# Designing an antibody Fv against a Pseudofrankia HTH araC/xylS-type domain-containing protein

Target sequence: MRYLLSLRMQRARTLLRDQQTTVAATAAQVGYQSDVAFTAAFRRETGSTPGTYRRAAAPSRGGGGRSLAT

Starting heavy and light chains, each numbered sequentially: VH: EVKLVESGGGLGQPGGSLRLSCATSGFTFSDYDMNWARQPPGKALEWLGFIEAKKDNGTTEYSASVKGRFTISRDNSQGILYLQMNTLRAEDSATYYCARDDGGAIDYWGQGTSVTVSS VL: DVLMTQTPLSLPVSLGDQASISCRFSQSLLLDPDIVALEWYLQKSGQSPKLLIYKASNRASGVPDRFSGSGSGTDFTLKISRVEAEDLGVYYCFQYSLLPFTFGGGTKLEIK

A model of the two together, with the target as the first chain:
Amino acid sequence: MRYLLSLRMQRARTLLRDQQTTVAATAAQVGYQSDVAFTAAFRRETGSTPGTYRRAAAPSRGGGGRSLAT
Amino acid sequence: EVKLVESGGGLGQPGGSLRLSCATSGFTFSDYDMNWARQPPGKALEWLGFIEAKKDNGTTEYSASVKGRFTISRDNSQGILYLQMNTLRAEDSATYYCARDDGGAIDYWGQGTSVTVSS
Amino acid sequence: DVLMTQTPLSLPVSLGDQASISCRFSQSLLLDPDIVALEWYLQKSGQSPKLLIYKASNRASGVPDRFSGSGSGTDFTLKISRVEAEDLGVYYCFQYSLLPFTFGGGTKLEIK
Repeated sequence: MRYLLSLRMQRARTLLRDQQTTVAATAAQVGYQSDVAFTAAFRRETGSTPGTYRRAAAPSRGGGGRSLAT
Repeated sequence: EVKLVESGGGLGQPGGSLRLSCATSGFTFSDYDMNWARQPPGKALEWLGFIEAKKDNGTTEYSASVKGRFTISRDNSQGILYLQMNTLRAEDSATYYCARDDGGAIDYWGQGTSVTVSS
Repeated sequence: DVLMTQTPLSLPVSLGDQASISCRFSQSLLLDPDIVALEWYLQKSGQSPKLLIYKASNRASGVPDRFSGSGSGTDFTLKISRVEAEDLGVYYCFQYSLLPFTFGGGTKLEIK
């Protein structure tokens, strides 16, 4: 079901932006029984892994002294 | 201070193997994604792959050029990143860099270790 | 795979000139409307790459404000408002929004 898959991936992105959630916990919350299956689906839909997405969504807080004067 | 030091480079034979290490200090290694990249002499940088932090279950991804031949692994207790290079080819000759990714940027690079694969 | 093109390959300048370097992609790097993993690096002769810009437009720690990054989706630009001698070297854009991650071919900033 492409509609259901889209809703799961949208919810997964929201959860990953929380920064406190593991990939495993996110997979379970959006209805996957396998981290591998979730990661494959997420990559197909977004072009990136769940961990990479969460990393890219992180606030600009760090980066080796990325406590930058803004 | 964050430091990354690659080692294990040298002369390899076609079809042979080498293992590179990246010793890290100055940060909690297990919290960070880590990357390998290389640069053949006089050529552009090439991303090779990454291994995700412990909380993301150490997921690995590779470029097409090395997938199936190279393996990235990490020892979170010792703070060491590894690159196992199998089935070496002449085109694998390059300077190899490890690099830290801290949640949105690859911010620190090692000095590099040179690998030469004789033809 | 995303096709990327970095231009120019060589950029001769006089000190004090403005410099502009471009990266273009065959598809959008946006993961969400506000999320893009696009970086700019400078590699001086004999050195490791150094991060200049992350997430398209944020300067890394210690990077002078004469460096600025901009762009959207498929087109990204690094500008140097007044080139200084320490700015010479090879510049790379790097995307890590879409696997596999890729570096641009490089732009050599050099004296005319």

Every structure and binding outcome described here is a computational prediction, not a measurement.

## Trial 1: Heavy D33Q

With the heavy D33Q swap, predicted affinity rises. Heavy Asp33, in CDR-H1, packs against target Arg55 and forms a salt bridge with it. Glutamine keeps the packing but replaces the charge pair with a hydrogen bond. Meanwhile, heavy Glu52 loses its contact with target Gly51 and its hydrogen bonds to target Thr52. These changes do not readily explain the gain. The variant becomes the parent, the best design so far and the basis for the next swap.

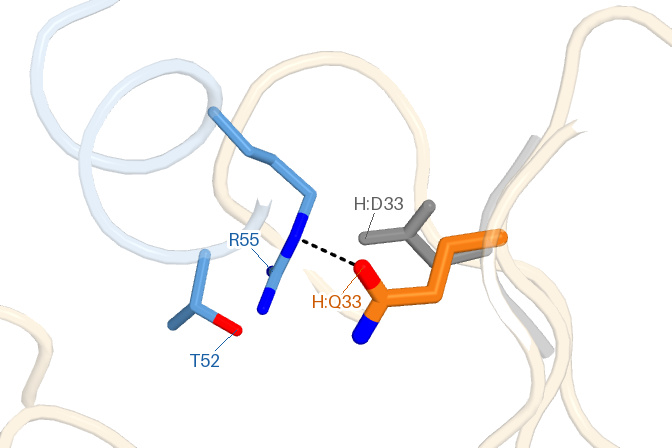
Heavy D33Q near target Thr52 and Arg55, with the old side chain in gray, the new one in orange and target residues in blue. Dashes in these pictures mark polar contacts in a single prediction; the discussion ignores those that don't recur across predictions.

## Trial 2: Light S61T and L99Q

Swapping in light S61T and L99Q leaves predicted affinity about the same. In CDR-L2, light Ser61 only grazes the target, whereas threonine hydrogen-bonds to the backbone of target Gly62. In CDR-L3, light Gln99 keeps leucine's backbone bond to target Gly47 and its packing on Thr49, and adds a bond to the Thr49 backbone. Polar groups must shed water to pair up, which may cancel the benefit. The parent stays.

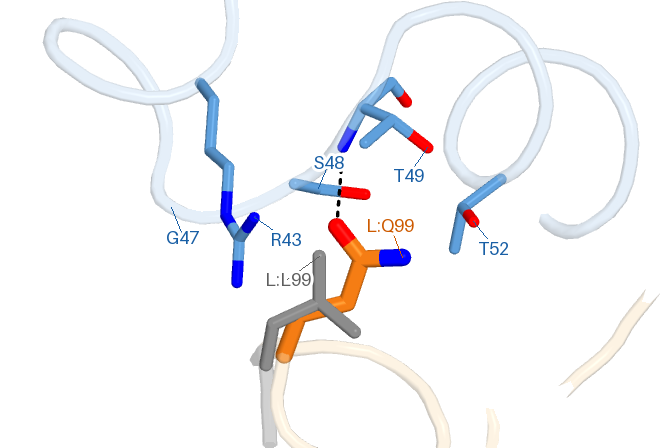
Light L99Q beside target Arg43, Gly47, Ser48, Thr49 and Thr52.

## Trial 3: Light I35W

Light I35W makes predicted affinity fall sharply. In the parent, light Ile35 of CDR-L1 rests on target Tyr53, Ala56 and Ala57, a helical surface well suited to a compact hydrophobic side chain. The variant cannot be placed on the target with confidence, so its contacts are unknown. The much larger indole ring probably does not fit, and the swap is discarded.

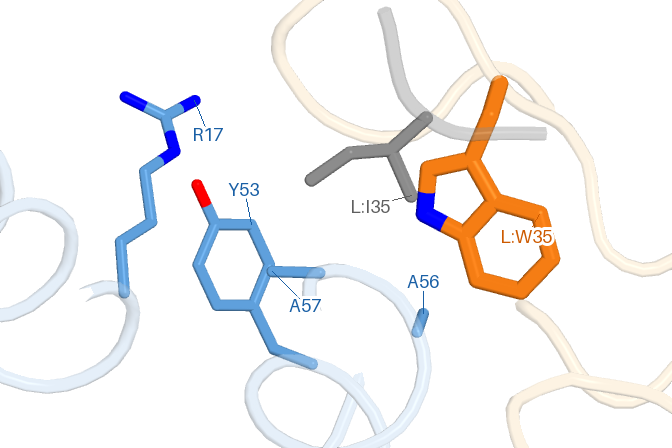
Light I35W with target Arg17, Tyr53, Ala56 and Ala57.

## Trial 4: Heavy K55R and light Y96P

Predicted affinity increases when heavy K55R is combined with light Y96P. Heavy Lys55, in CDR-H2, sits near the like charge of target Arg54. Arginine shares that drawback, but packs on Arg54 and hydrogen-bonds to the backbone of target Gln19, Thr21 and Val23, the last through its own backbone. Its guanidinium group is well suited to exposed loop carbonyls.

In CDR-L3, proline gives up the packing of light Tyr96 on target Arg55 and only brushes Thr52. The arginine offers the more visible explanation, but neither swap is tested alone. Both carry forward.

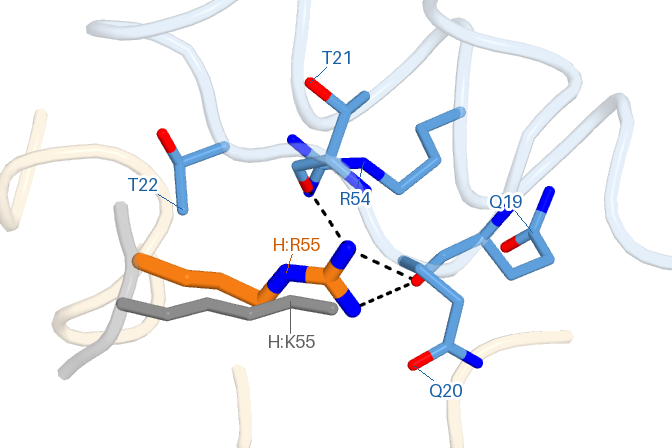
Heavy K55R alongside target Gln19, Gln20, Thr21, Thr22 and Arg54.

## Trial 5: Heavy G103S and light L99A

Heavy G103S with light L99A has little effect on predicted affinity. Heavy residue 103, in CDR-H3, hardly reaches the target as either glycine or serine. Light Ala99 loses leucine's packing on target Arg43 and Ser48 and its backbone bond to Gly47, while the heavy CDR-H2 contacts rearrange. A large side chain at light 99 therefore seems dispensable. The parent is unchanged.

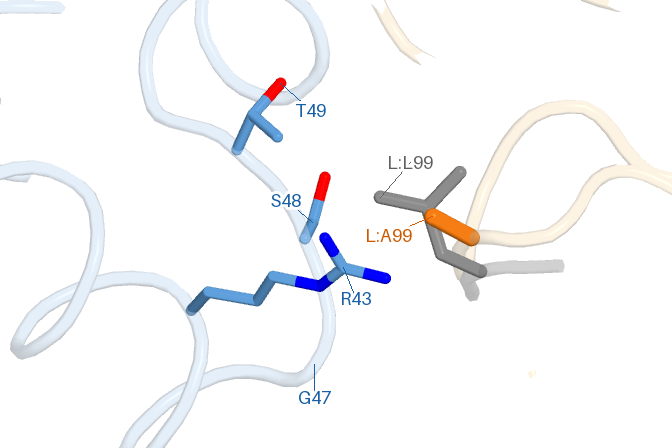
Light L99A near target Arg43, Gly47, Ser48 and Thr49.

## Trial 6: Heavy Q33D and R55E

Together, heavy Q33D and R55E are expected to hurt binding severely. No reliable complex emerges. In the parent, heavy Gln33 makes only glancing contact with target Arg55, while heavy Arg55 bonds to the backbone of target Gln19, Thr21 and Val23. Glutamate might seem a good partner for nearby target Arg54, but its carboxylate cannot donate hydrogen bonds to carbonyls. It is the likelier cause, since the starting design accommodates heavy Asp33. Neither swap is kept.

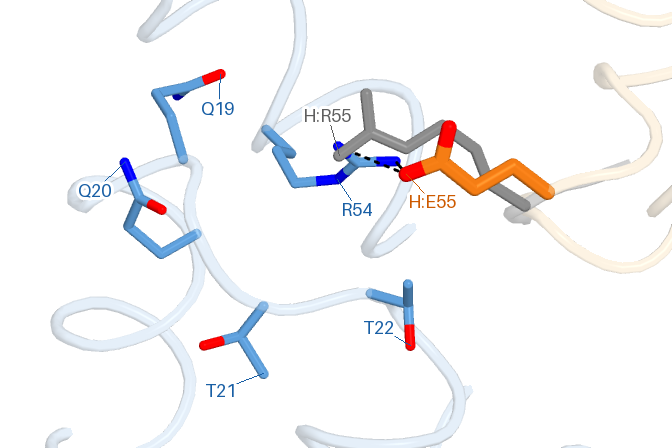
Heavy R55E with target Gln19, Gln20, Thr21, Thr22 and Arg54.

## Trial 7: Heavy N57W and light D34I

The pairing of heavy N57W and light D34I brings a large fall in predicted affinity. In the parent, heavy Asn57 of CDR-H2 hydrogen-bonds to target Asp35, and light Asp34 of CDR-L1 forms a salt bridge with target Arg17. Both polar groups give way to hydrophobic bulk, and the binder's position becomes uncertain. Lost pairing or crowding at either site could be responsible. The parent stands.

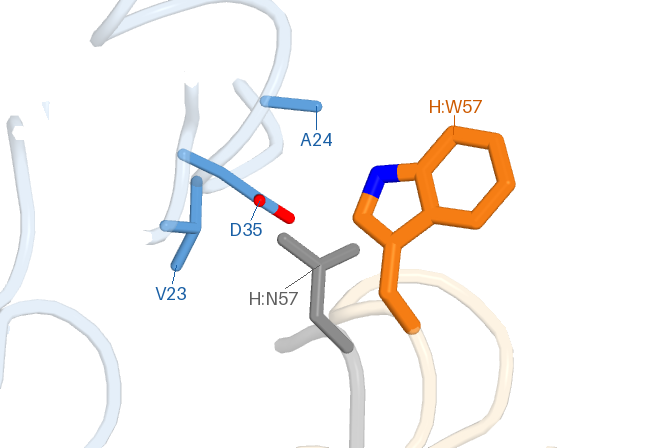
Heavy N57W beside target Val23, Ala24 and Asp35.

## Trial 8: Heavy G104Y and light L99V

Heavy G104Y and light L99V are expected to help binding. Heavy Gly104, in CDR-H3, scarcely meets target Arg55. Tyrosine bonds to that residue through its backbone, hydrogen-bonds to the backbone of target Pro59, and packs on Ser60, Arg61 and Leu68. Its broad ring and hydroxyl plausibly give the target's C-terminal tail a surface to settle on, and heavy Asp31 and Asp102 also gain tail contacts.

Light Val99 keeps the packing on target Arg43 and the backbone bond to Gly47, but loses contact with Ser48. The tyrosine is the likelier contributor, though it is not isolated. Both swaps enter the parent.

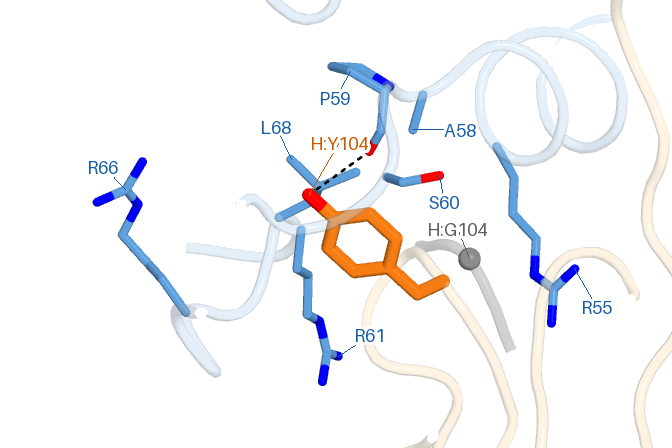
Heavy G104Y among target Arg55, Ala58, Pro59, Ser60, Arg61, Arg66 and Leu68.

## Trial 9: Heavy Y32R and D56S

Predicted affinity holds roughly steady with heavy Y32R and D56S. In CDR-H1, heavy Tyr32 packs on target Ala69 and bonds to its backbone; arginine bonds to the Leu68 backbone instead. In CDR-H2, heavy Asp56 packs on target Val23 and forms a salt bridge with Arg54; serine trades these for hydrogen bonds to Arg54 and the Thr70 backbone. Heavy Tyr104 also loses its bonds to target Arg55 and Pro59. Gains and losses appear to balance, and the parent is retained.

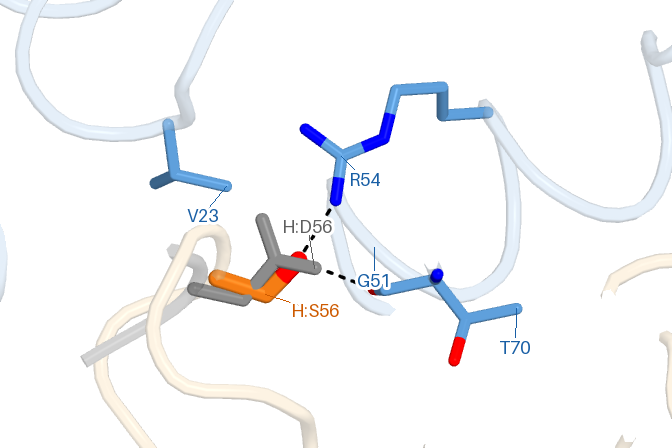
Heavy D56S with target Val23, Gly51, Arg54 and Thr70.

## Trial 10: Heavy F29I and Q33D

With heavy F29I and Q33D, predicted affinity rises. Heavy residue 29, in CDR-H1, has no consistent target contact before or after. Heavy Gln33 only skims target Arg55, and the restored aspartate makes no lasting contact. Elsewhere, heavy Glu52 regains its hydrogen bonds to target Thr52 and heavy Asp56 packs on Gly51, while heavy Asp31 leaves Thr70.

The effect is probably indirect, through loop positioning. Given trial 1, the preference at heavy 33 may depend on its surroundings, or Ile29 may supply the gain. Both swaps are kept.

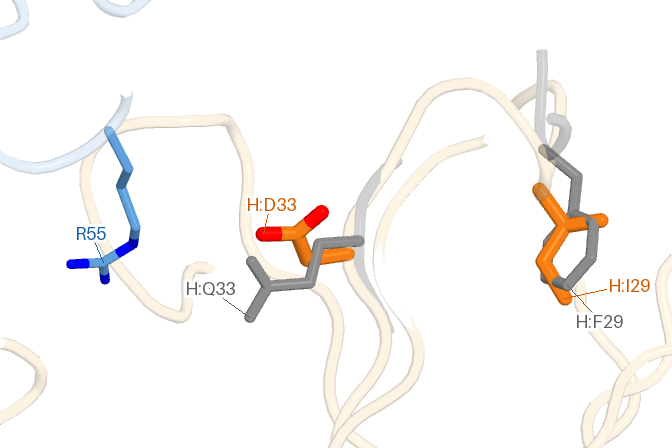
Heavy Q33D and F29I, shown with target Arg55.

## Trial 11: Heavy A105G and light D34G

Introducing heavy A105G and light D34G increases predicted affinity. Heavy residue 105, in CDR-H3, only brushes target Arg55 in either form. Light Asp34 has no stable target contact in this parent, and neither does glycine. The changes lie elsewhere: heavy Arg55 bonds to the target Thr21 backbone, heavy Asn57 packs on Val23 and light Val99 on Ser48, while heavy Tyr104 loses its backbone bond to target Arg55. Glycine's flexibility may let the loops seat better. This variant becomes the parent.

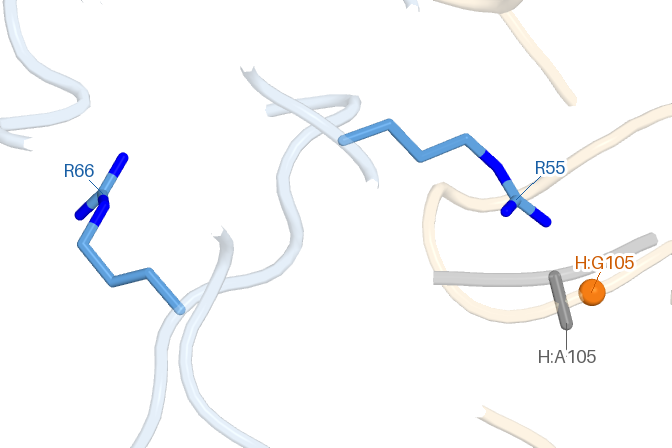
Heavy A105G near target Arg55 and Arg66.

## Trial 12: Light E39Y and L98I

Predicted affinity decreases steeply with light E39Y and L98I. Light Glu39, in CDR-L1, forms a salt bridge with target Arg55, whereas tyrosine finds no steady partner. In CDR-L3, light Ile98 packs on target Gly47 just as leucine does, although light Val99 slips off Ser48. Heavy Glu52 and Asp56 now pair with target Arg55, apparently without making up the loss. This points to Glu39 as important, though the isoleucine cannot be cleared. Both swaps are dropped.

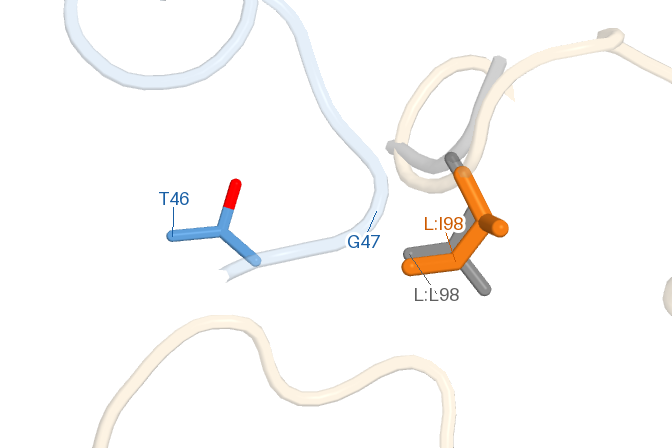
Light L98I beside target Thr46 and Gly47.

## Trial 13: Heavy D56E and light S97D

Heavy D56E plus light S97D is expected to hurt binding badly. The variant has no dependable binding geometry. In the parent, heavy Asp56 lies against target Val23 and Gly51 while pairing with Arg54, and the backbone of light Ser97, in CDR-L3, bonds to target Ser48. Glutamate may be too long for a site that accepts aspartate or serine, or a new charge at light 97 may disturb that loop. The parent remains.

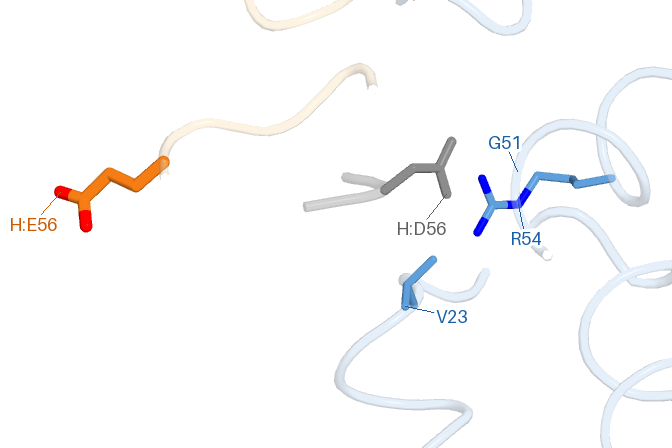
Heavy D56E laid onto the parent's pose, with target Val23, Gly51 and Arg54.

## Trial 14: Heavy F50G and light L98G

When heavy F50G and light L98G are made together, predicted affinity falls a long way. Heavy Phe50, in CDR-H2, lightly touches target Thr49 and Thr52, and glycine loses even that. Light Gly98 barely reaches target Gly47, which leucine covers. Heavy Glu52 loses its bond to the target Thr52 backbone and light Val99 leaves Ser48, though light Ala37 gains packing on Ala56. Removing both large side chains probably leaves this region poorly supported. The variant is set aside.

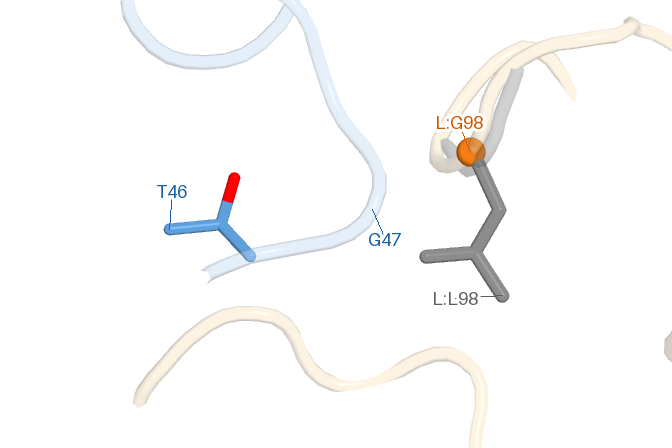
Light L98G with target Thr46 and Gly47.

## Trial 15: Heavy G103Y and light V36M

Heavy G103Y and light V36M produce no clear change in predicted affinity. Where heavy Gly103 has almost no contact, tyrosine hydrogen-bonds to target Gln19 and packs on Arg54, Arg55 and Ala58. Light residue 36, in CDR-L1, only grazes target Ala56 as valine or methionine. The contacts do not explain why the added packing brings no benefit. The parent is kept.

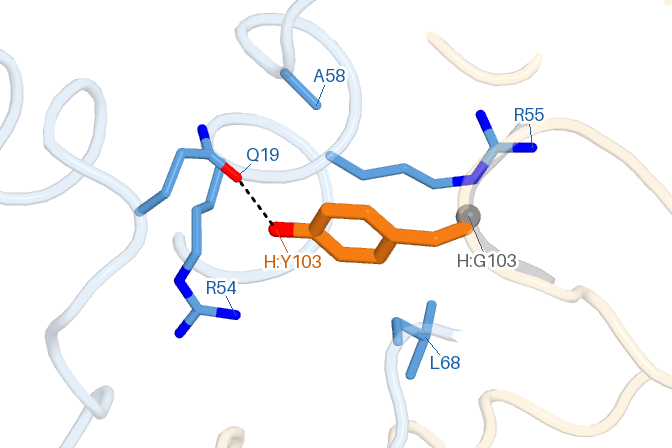
Heavy G103Y among target Gln19, Arg54, Arg55, Ala58 and Leu68.

## Trial 16: Heavy T59L and light L98G

Combining heavy T59L with light L98G decreases predicted affinity. In CDR-H2, leucine packs on target Thr39 and Thr49, which heavy Thr59 hardly reaches. However, light Gly98 again gives up the packing on target Gly47, and heavy Glu52 and Asp56 lose their hold on target Thr52 and Gly51, respectively. Light L98G is common to this loss and that of trial 14, which implicates it without isolating it. Neither swap carries forward.

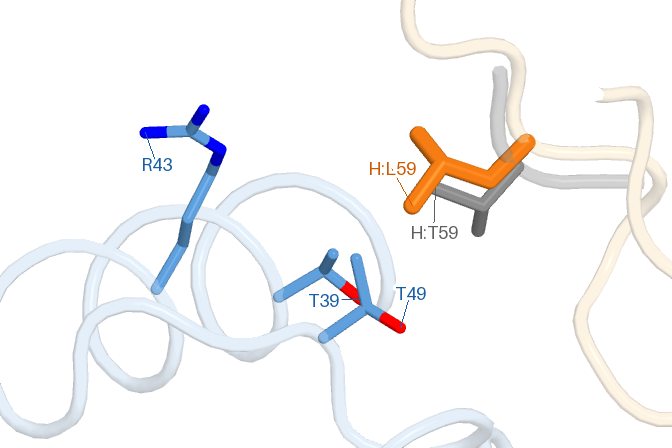
Heavy T59L near target Thr39, Arg43 and Thr49.

## Trial 17: Heavy D31I and F50N

Predicted affinity is essentially unchanged by heavy D31I and F50N. Heavy residue 31, in CDR-H1, has no persistent target contact in either form. Heavy Asn50 loses phenylalanine's faint contact with target Thr49 and Thr52, and heavy Glu52 loses its bond to the Thr52 backbone. The ring thus seems dispensable, adding to the suspicion on light L98G in trial 14, although asparagine may provide support that glycine cannot. The parent stays.

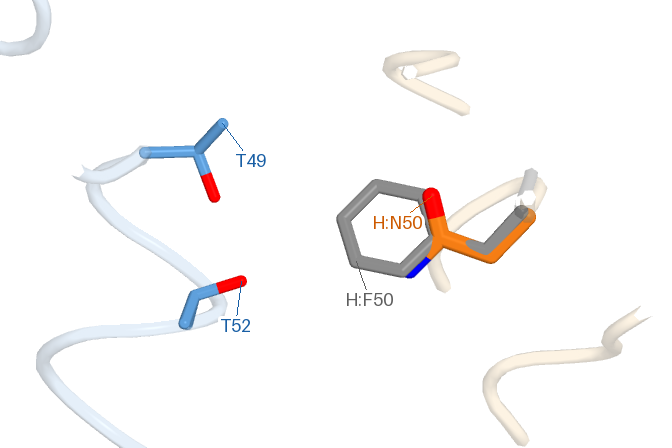
Heavy F50N beside target Thr49 and Thr52.

## Trial 18: Light A37Y

The single swap light A37Y makes predicted affinity fall. Light Ala37, in CDR-L1, sits just within reach of target Arg55 and Ala56. Tyrosine packs on Ala56, and light Lys55 gains a bond to the target Arg55 backbone. However, heavy Tyr104 loses its packing on target Ala58, and light Ile35 loses contact with Arg17. The ring probably wedges its neighbors away from the target, and the swap is not kept.

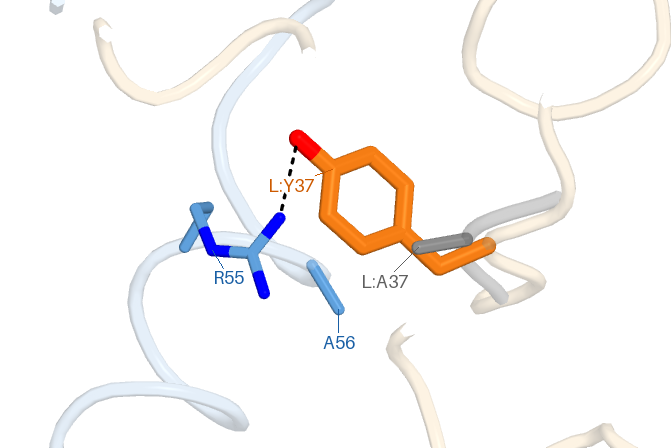
Light A37Y with target Arg55 and Ala56.

## What the target asks of a binder

The best design is that of trial 11. It carries heavy F29I, K55R, G104Y and A105G and light D34G, Y96P and L99V, with heavy 33 back at aspartate. Its predicted affinity is far above that of the starting design, and its interface is modelled with confidence.

Final sequences: VH: EVKLVESGGGLGQPGGSLRLSCATSGFTISDYDMNWARQPPGKALEWLGFIEAKRDNGTTEYSASVKGRFTISRDNSQGILYLQMNTLRAEDSATYYCARDDGYGIDYWGQGTSVTVSS VL: DVLMTQTPLSLPVSLGDQASISCRFSQSLLLDPGIVALEWYLQKSGQSPKLLIYKASNRASGVPDRFSGSGSGTDFTLKISRVEAEDLGVYYCFQPSLVPFTFGGGTKLEIK

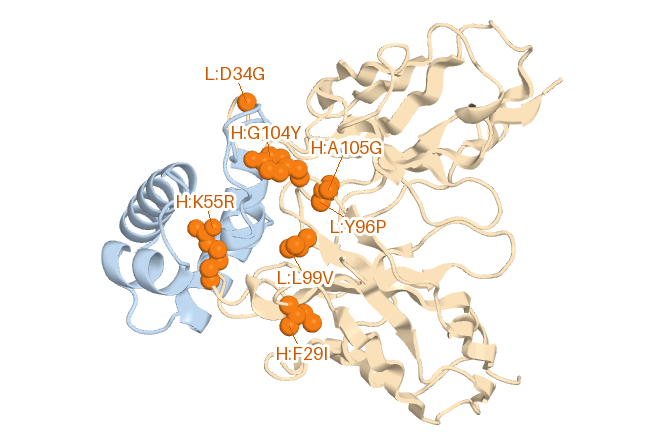
The final complex, with the target in pale blue, the binder in pale orange and side chains that differ from the start as orange spheres.

The predictions favor acidic side chains facing the target's arginines. Light Glu39 and heavy Asp101 pair with target Arg55, light Asp32 with Arg13 and Arg17, heavy Asp56 with Arg54, heavy Glu61 with Arg43, and heavy Asp102 with Arg61. Most are never varied, so their importance is inferred from structure.

Hydrogen bonds complete the polar surface. Heavy Glu52 holds target Thr49 and Thr52, heavy Asn57 meets Asp35, and light Lys55 reaches the backbone of Ala56 and Ala58. At heavy 55, arginine appears to suit the backbone of target Gln19 and Thr21 despite the nearby positive charge.

For packing, the predictions favor a compact hydrophobe at light 35 against target Tyr53, Ala56 and Ala57, leucine at light 98 over Gly47, and tyrosine at heavy 104 along Ala58 to Arg61. Light 99 and heavy 103 accept varied side chains, and glycine appears to suit heavy 105 and light 34.

The clearest changes to avoid are large aromatic rings at light 35 and 37. Paired swaps also argue, less directly, against tyrosine at light 39, glycine at light 98, glutamate at heavy 55 or 56, aspartate at light 97, tryptophan at heavy 57 and isoleucine at light 34. Throughout, a new contact seems worthwhile only if the surrounding interface stays well seated.